A binder for this site on acireductone dioxygenase from Pseudomonadota faces a mixed chemical problem. Methionines, branched aliphatic residues and aromatic rings lie close to histidines and charged groups, so it has to cover greasy surface without stranding polar atoms away from water. Nothing here was tested at the bench: the structures and the effects on binding were all computed.

Target sequence: MARIIFPDGTELKDLPAVQSRLARLGITLRNWPAPADARARELMQRKSLNDTEKEELLGFVQNRFEELKREKGYRTRDMVVIHEDIPGLADMLAKFDKIHTHADDEVRYILDGSGYFGFVEPDGRQFLLEVSGGDYINVPANAEHWFEMRGCTRCKAVRYFIDTSGWTPNYTGRHRAFVEAATV

Starting minibinder, 69 residues: MTREELIEEFFEDNPEVREFVEEYFGISNLKDLSPEDLQIFYDAIELFLMEEGGETFEQFKELKKALRQ

Predicted structure:
Amino acid sequence: MARIIFPDGTELKDLPAVQSRLARLGITLRNWPAPADARARELMQRKSLNDTEKEELLGFVQNRFEELKREKGYRTRDMVVIHEDIPGLADMLAKFDKIHTHADDEVRYILDGSGYFGFVEPDGRQFLLEVSGGDYINVPANAEHWFEMRGCTRCKAVRYFIDTSGWTPNYTGRHRAFVEAATV
Amino acid sequence: MTREELIEEFFEDNPEVREFVEEYFGISNLKDLSPEDLQIFYDAIELFLMEEGGETFEQFKELKKALRQ
């Protein structure tokens, strides 16, 4: 279940309140429960998935892709798998954990694991949003944000695209108001 | 075409990926990867390419398909 964490350590867990705070930034958060099918759960528990397994798991959530195609015109999707055995992981995650914007919307549906999005509000205040399995998030173009694992060891997410263009961050130079968490 | 030849062709077209692989894997090891290690290699490349243009990512998907056959 998604929650907001402020720099002083206080939290906001009430889903409507979390959604309302995010909506001020144009961010949509939805609760899309992970598939309950036993095969889907087995696939989600694996550390890594090959392409056949990724397509099989994507099939269990095809209804969500069909909804996005109708609602917003999304045309493709894929799956990102993050786990601790990836060589160079810390260096690659360091690219995500700097505050940046994108020219396109960033749309993720978390199936397994957890991670943290950070956001910058118009007044310069910052907060974290913890996302986990069952969380769908749409971060609009030009929203200042970052992503970090903060001790989480894995994350499986579906990405949704309107086109096949690449995703390039525009770093803002603003520093995070949060310290890095130790790996658990 | 051999597995090694397909991989080398991809690296010739994508030198930045070659540099990443050399830094974290060593080129000489690729032809001997176990199935498990090959999947870890794929996971690393996909994460590396998340910030790149879609053309290289699509080429990599085609490479993976060719290597499975």
């Amino acid at each position: 279940m998604a929650r907001i964490i402020f720099p002083d350590g206080t939290e906001l867990k009430d889903l409507p309140a979390v959604q309302s705070r995010l909506a001020r930034l144009g961010i949509t958060l939805r609760n899309w429960p992970a598939p309950a099918d036993a095969r889907a759960r087995e696939l989600m528990q694996r550390k890594s998935l090959n392409d056949t397994e990724k397509e099989e798991l994507l099939g269990f959530v095809q209804n969500r892709f069909e909804e996005l195609k109708r609602e917003k015109g999304y045309r493709t999707r894929d799956m990102v798998v993050i786990h601790e055995d990836i060589p160079g992981l810390a260096d690659m995650l360091a690219k995500f954990d700097k505050i940046h914007t994108h020219a396109d919307d960033e749309v993720r549906y978390i199936l397994d694991g957890s991670g943290y999005f950070g956001f910058v509000e118009p007044d310069g205040r910052q907060f974290l949003l913890e996302v986990s399995g069952g969380d769908y998030i749409n971060v609009p173009a030009n929203a200042e944000h970052w992503f970090e694992m903060r001790g989480c060891t894995r994350c499986k997410a579906v990405r949704y695209f309107i086109d096949t263009s690449g995703w390039t961050p525009n770093y803002t130079g603003r520093h995070r108001a949060f310290v890095e968490a130790a790996t658990v | 075409m051999t597995r090694e030849e397909l991989i080398e062709e991809f690296f010739e077209d994508n030198p930045e990926v070659r540099e990443f692989v050399e830094e974290y894997f060593g080129i000489s090891n690729l032809k001997d990867l176990s199935p498990e290690d090959l999947q870890i290699f794929y996971d690393a490349i996909e994460l590396f390419l998340m910030e790149e243009g879609g053309e290289t990512f699509e080429q990599f998907k085609e490479l993976k398909k060719a290597l499975r056959q």

Each candidate was built on the current lead, the best design up to that point, and compared with it.

## Candidate 1: positions 47 and 48

Following L47→V/F48→M, the complex showed improved predicted binding. In binder helix 4, L47 had rested against target I82, I86, M92 and F96, and the smaller valine kept I82 and M92. Binder F48 had only grazed target M92 and K95, whereas methionine settled against M92.

A smaller side chain beside a more flexible one may have seated the helix better on this hydrophobic patch, though neither change was tested alone. Both were carried forward.

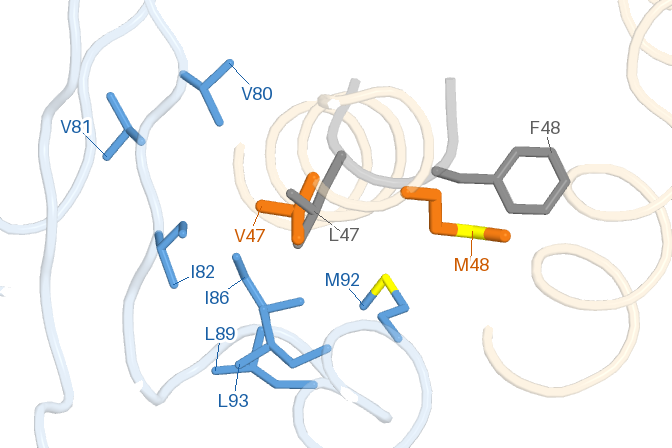
L47→V/F48→M near target I82, I86 and M92, with old side chains in gray, new ones in orange and target residues in blue. Here and below, any dashes link polar atoms that lie close in one sampled model; the discussion ignores those that don't recur across predictions.

## Candidate 2: positions 40 and 51

For I40→L/E51→P, the computed binding outlook was negative. Leucine in helix 4 met target D85, as isoleucine had. In the binder loop that follows, proline kept E51's contact with target F96 but lost its hydrogen bond to H102. Backbone hydrogen bonds from binder M50 to target R159 and from binder E55 to target T164 also disappeared, suggesting that the rigid proline disturbed the loop.

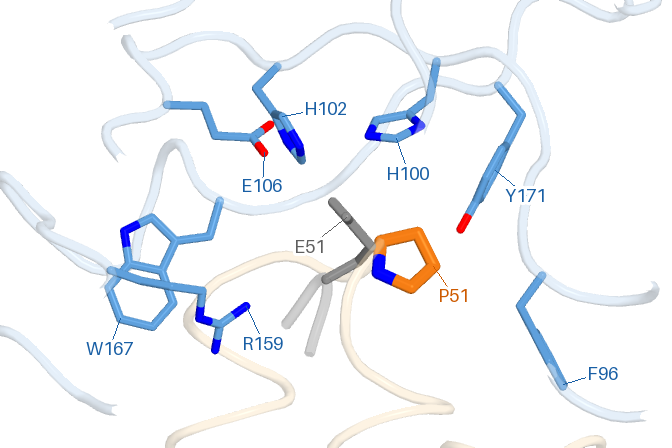
E51→P beside target F96, H102, E106 and R159.

## Candidate 3: positions 25, 39 and 53

With F25→I/Q39→L/G53→E, binding dropped, per the model. In helix 2, isoleucine lost F25's contact with target P87. In helix 4, leucine lay against target S48, L49 and N50, but had no amide to reproduce Q39's hydrogen bond to the L49 backbone. The new loop glutamate merely brushed target W167 and T168, apparently offering little in return.

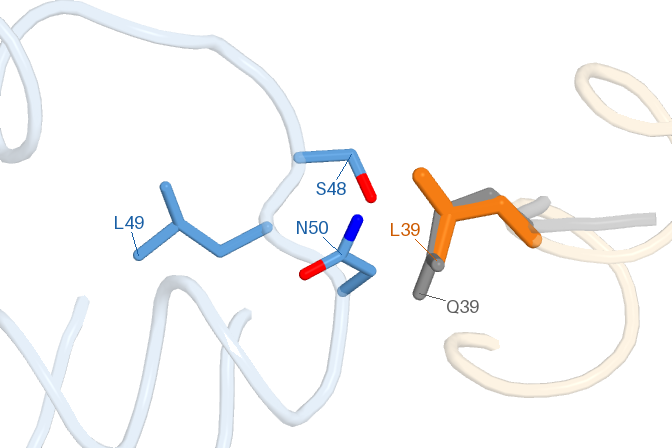
Q39→L beside target S48, L49 and N50.

## Candidate 4: positions 52 and 53

Following E52→D/G53→L, predicted binding was about unchanged. Where the loop glycine had made little contact, leucine nestled against target R159, F161 and W167 and formed a backbone hydrogen bond with W167. However, position 52 lost its backbone hydrogen bond to target R159, and binder F20, E55 and F57 lost contacts too. Gains and losses may have cancelled, and the current lead stayed.

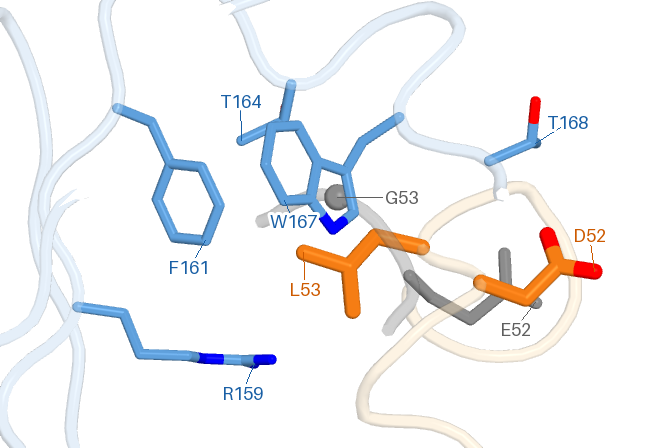
E52→D/G53→L near target R159, F161, W167 and T168.

## Candidate 5: positions 57 and 64

The modelled outlook for F57→T/K64→M was strongly negative. In binder helix 5, F57 had covered target D78, V80 and R159, while threonine scarcely reached D78 and R159. Binder K64 had formed a salt bridge with target D51, and methionine found no lasting contact. Removing an aromatic surface and a charge pair together probably loosened this helix's hold.

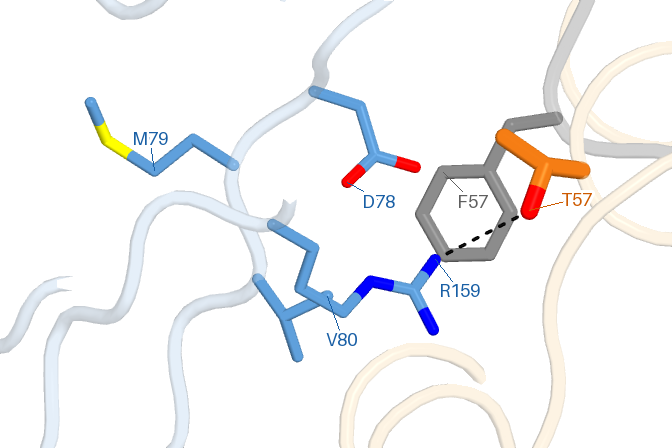
F57→T beside target D78, V80 and R159.

## Candidate 6: positions 43, 50 and 53

With D43→Y/M50→F/G53→W, binding fell sharply in the model. D43 in binder helix 4 had hydrogen-bonded to target S48 and H83, and the loop's M50 had fitted among target V80, I82, F96 and F147. Binder G53 had made only glancing contact. Three new aromatic side chains may have been too bulky, but the binder could not be placed reliably, so no new contacts could explain the result.

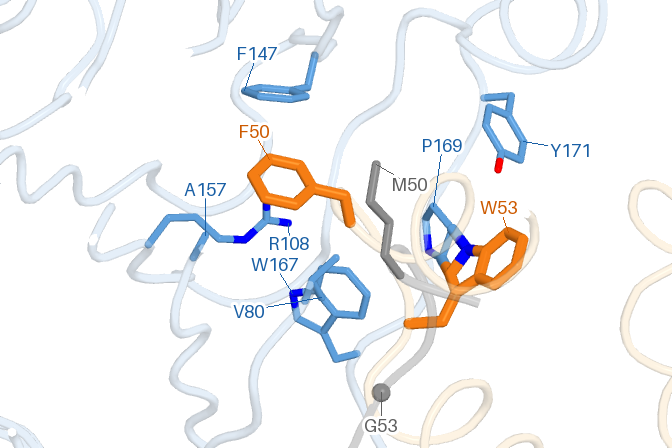
M50→F/G53→W near target V80, F147 and W167.

## Candidate 7: positions 52, 53 and 68

Following E52→T/G53→L/R68→E, the complex showed improved predicted binding. Binder L53 lay against target F161, T164 and W167, pairing its backbone with that of W167. Threonine gave up the backbone bond from position 52 to target R159 and only skimmed W167, T168 and P169. In helix 5, R68 had hardly met target D51, and glutamate had no stable partner.

Binder helix 2 also gained contacts: E16 with target F96, F20 with target D91, and a salt bridge from E19 to target K95. Since G53→L had brought no net gain alongside E52→D, the credit belongs to the combination. This became the current lead, with V47 and M48 retained.

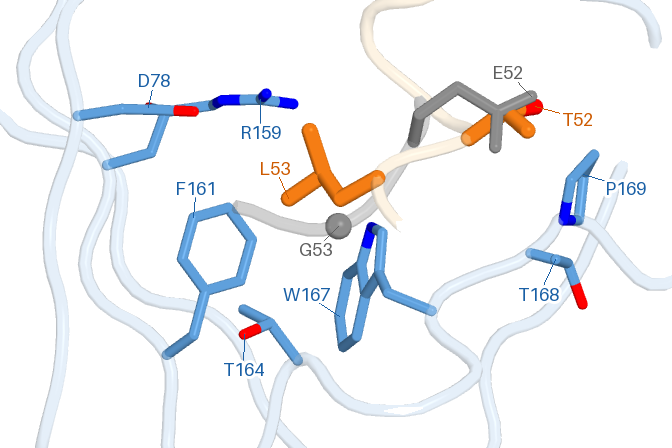
E52→T/G53→L near target F161, T164, W167 and P169.

## Candidate 8: positions 13, 51 and 57

For D13→E/E51→P/F57→Y, the predicted outlook was unfavorable. In the current lead, binder E51 hydrogen-bonded to target H100 and H102 and formed a salt bridge with R108. Proline traded all of that for contact with target F96, the likeliest cause of the decline. Position 13 in helix 1 stayed off the interface, and position 57 went from no stable contact to just grazing target D78.

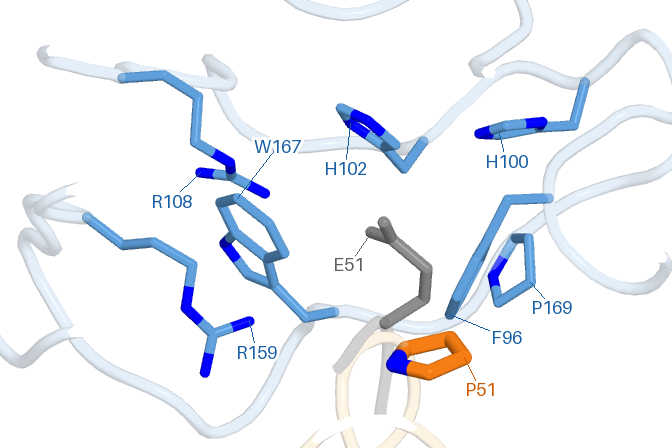
E51→P beside target F96, H100, H102 and R108.

## Candidate 9: positions 24, 51 and 64

With Y24→N/E51→K/K64→L, computed binding dropped steeply. Lysine at 51 touched target H100 and W167, but put a positive charge beside R108, formerly a salt-bridge partner. Leucine at 64 lost the salt bridge to target D51, and asparagine in helix 2 kept Y24's contact with target P87 but not G88. Either electrostatic change could have been costly.

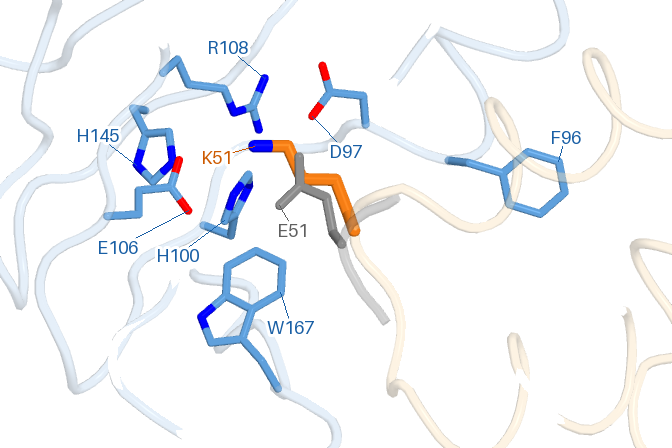
E51→K near target H100, R108 and W167.

## Candidate 10: positions 24 and 40

Following Y24→H/I40→L, the modelled complex showed impaired binding. Histidine kept target P87 but lost G88, while leucine shifted position 40 from target H83 and D85 to D85 and P87. Binder helix 2 also lost contacts through E16, E19 and F20, though V47, M50 and E51 gained some. Modest changes in shape seemed enough to redistribute packing across the interface.

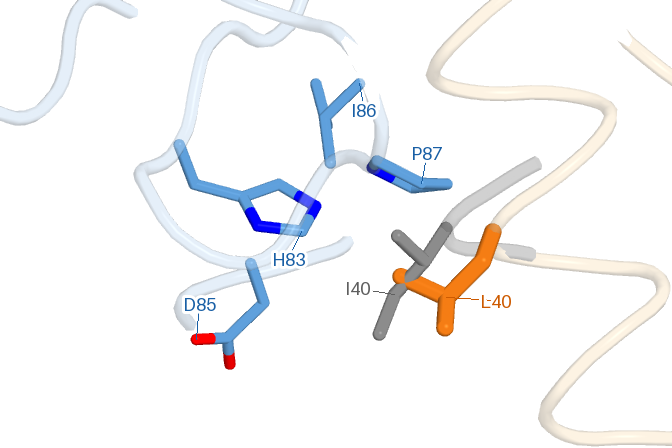
I40→L beside target H83, D85 and P87.

## Candidate 11: positions 16, 39 and 48

The computed outlook for E16→F/Q39→H/M48→F was much worse. Binder E16 had leaned on target K95 and F96, whereas phenylalanine made no persistent contact. Histidine at 39 hydrogen-bonded to target S48 in place of the L49 backbone. Restoring phenylalanine at 48 kept target M92 but exchanged F96 for K95. Poorer coverage of F96 may have contributed, along with the loss of binder E19's salt bridge.

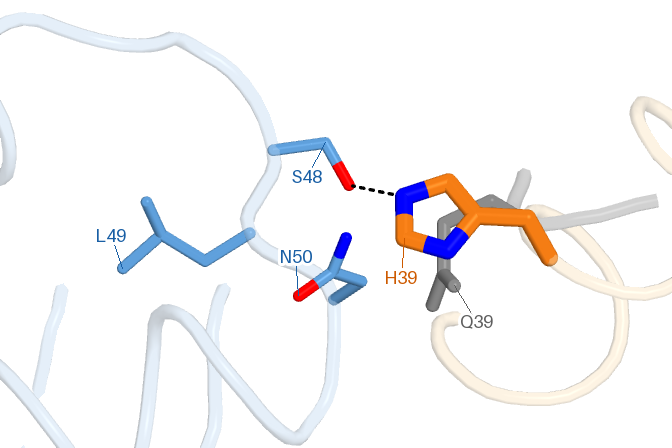
Q39→H beside target S48, L49 and N50.

## Candidate 12: positions 40, 51 and 52

With I40→L/E51→F/T52→E, binding declined, per the model. Phenylalanine sat against target H100 and H102 but could supply neither the glutamate's hydrogen bonds nor its salt bridge. Leucine at 40 again lost target H83. Position 52 stayed in the same faint contact with target W167, T168 and P169, making the other changes the more plausible causes.

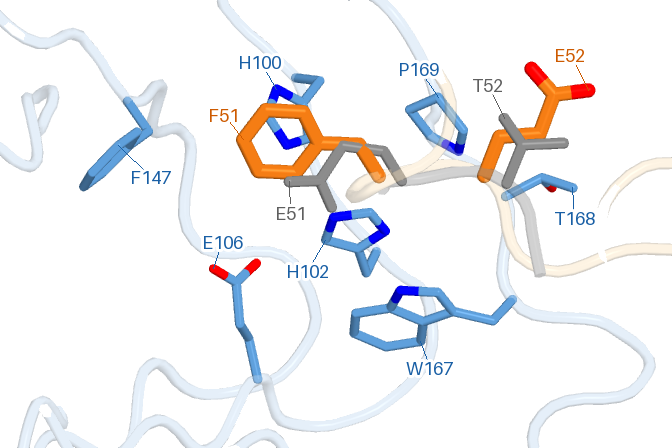
E51→F/T52→E near target H100, H102, W167 and P169.

## Candidate 13: positions 43, 50 and 51

Following D43→L/M50→V/E51→D, predicted binding was severely impaired, and the binder shifted on the target. Leucine at 43 still touched target H83 and I86 but lost the hydrogen bonds to S48 and H83. Valine at 50 kept target F147, lost V80, and moved its backbone bond from R159 to R108.

Aspartate at 51 hydrogen-bonded to target H100 and H145 and remained near the negative E106, now without the R108 salt bridge. Reach may matter as well as charge here, though the shift blurred each change's effect.

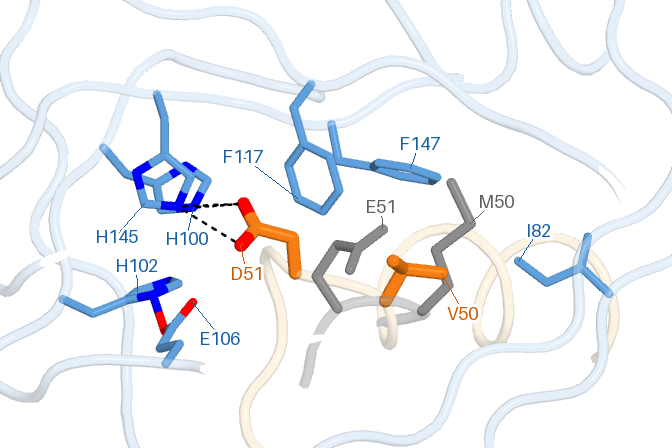
M50→V/E51→D near target H100, H145 and F147, with the old binder laid onto the new pose.

## Candidate 14: positions 43 and 46

For D43→M/E46→Q, the predicted outlook was strongly negative. These helix 4 changes removed D43's hydrogen bonds and E46's salt bridge to target K54. The binder adopted a different pose, with methionine against target I82, H83, I86 and L89, and glutamine against target V80 and bonded to the V81 backbone. The two acids may have helped set the helix's position, even though E46 sat near the like-charged target D51.

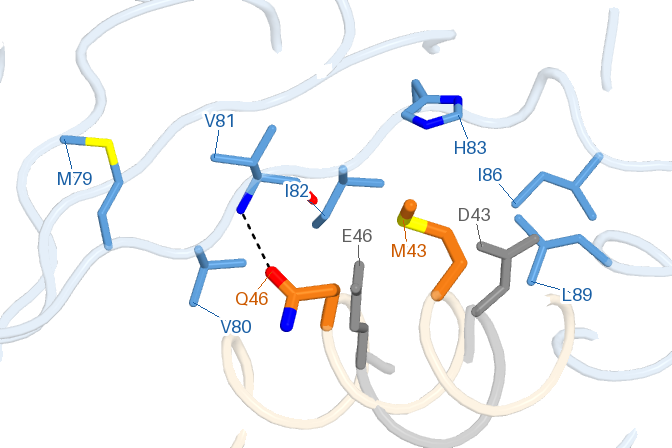
D43→M/E46→Q near target V80, V81, H83 and I86, with the old binder laid onto the new pose.

## Candidate 15: positions 47 and 51

With V47→I/E51→W, modelled binding fell far below that of the current lead. Binder V47 had touched target M92 and L93, while isoleucine met I82, I86 and M92. Tryptophan rested on target F96 and gave up the bonds to H100, H102 and R108. A large ring seemed a poor substitute for that polar network, though isoleucine may have shared the blame.

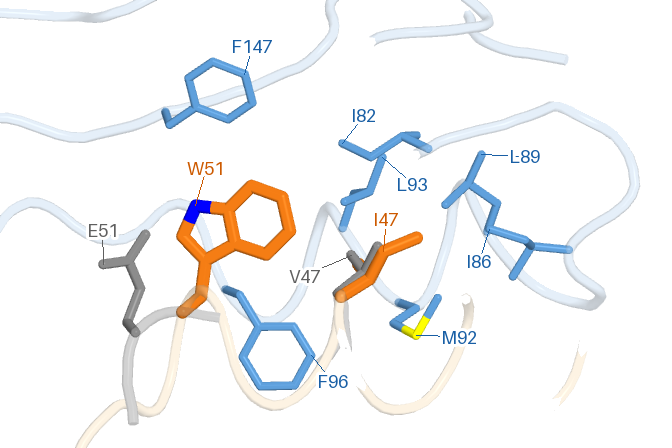
V47→I/E51→W near target I82, M92, L93 and F96.

## Candidate 16: positions 17, 47 and 51

Following V17→P/V47→I/E51→I, the complex showed much weaker predicted binding. Proline lost V17's contact with target F96 and, lacking a backbone NH, may have strained helix 2. Isoleucine at 47 exchanged target L93 for I82. Isoleucine at 51 touched target F96 and P169 but made none of the glutamate's polar bonds.

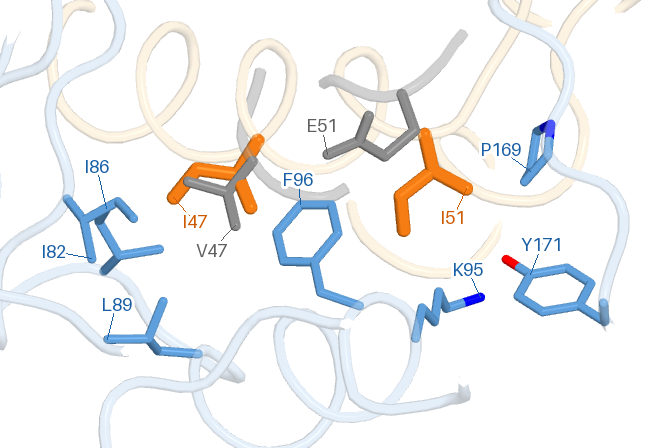
V47→I/E51→I near target I82, F96 and P169.

## What the target wants

The best design overall was candidate 7, carrying L47→V/F48→M/E52→T/G53→L/R68→E relative to the start. It was predicted to bind far better than the starting design, and its interface was modelled with confidence.

Final sequence: MTREELIEEFFEDNPEVREFVEEYFGISNLKDLSPEDLQIFYDAIEVMLMETLGETFEQFKELKKALEQ

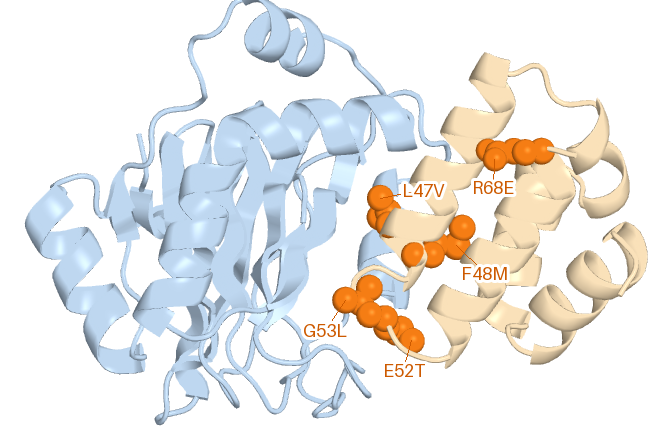
The whole final complex, with the target in pale blue, the binder in pale orange and side chains that differ from the start as orange spheres.

Changes always came in groups, so preferences at single positions are inferences. The predictions favored moderately sized hydrophobic residues, binder V47 and M48, over target M92, L93 and F96. Binder helix 2 extended that cover, with E16, V17 and F20 around target F96 and the aromatic Y24 and F25 on target P87. In the loop, they favored flexible M50 against target V80 and F147, and L53 against target F161 and W167 when accompanied by binder T52 and E68.

They also favored keeping the polar anchors: binder E51 reaching target H100, H102 and R108, binder D43 bonding to target S48 and H83, and binder Q39 bonding to the backbone of target L49. Binder E19, E46 and K64 added salt bridges to target K95, K54 and D51, respectively.

Every candidate that replaced binder E51, D43, Q39, M50, Y24 or K64, or put leucine at 40, was predicted to bind worse. The models therefore argued against swapping polar anchors for greasy side chains, reversing or shortening the charge at 51, and adding proline or large aromatic rings to the loop.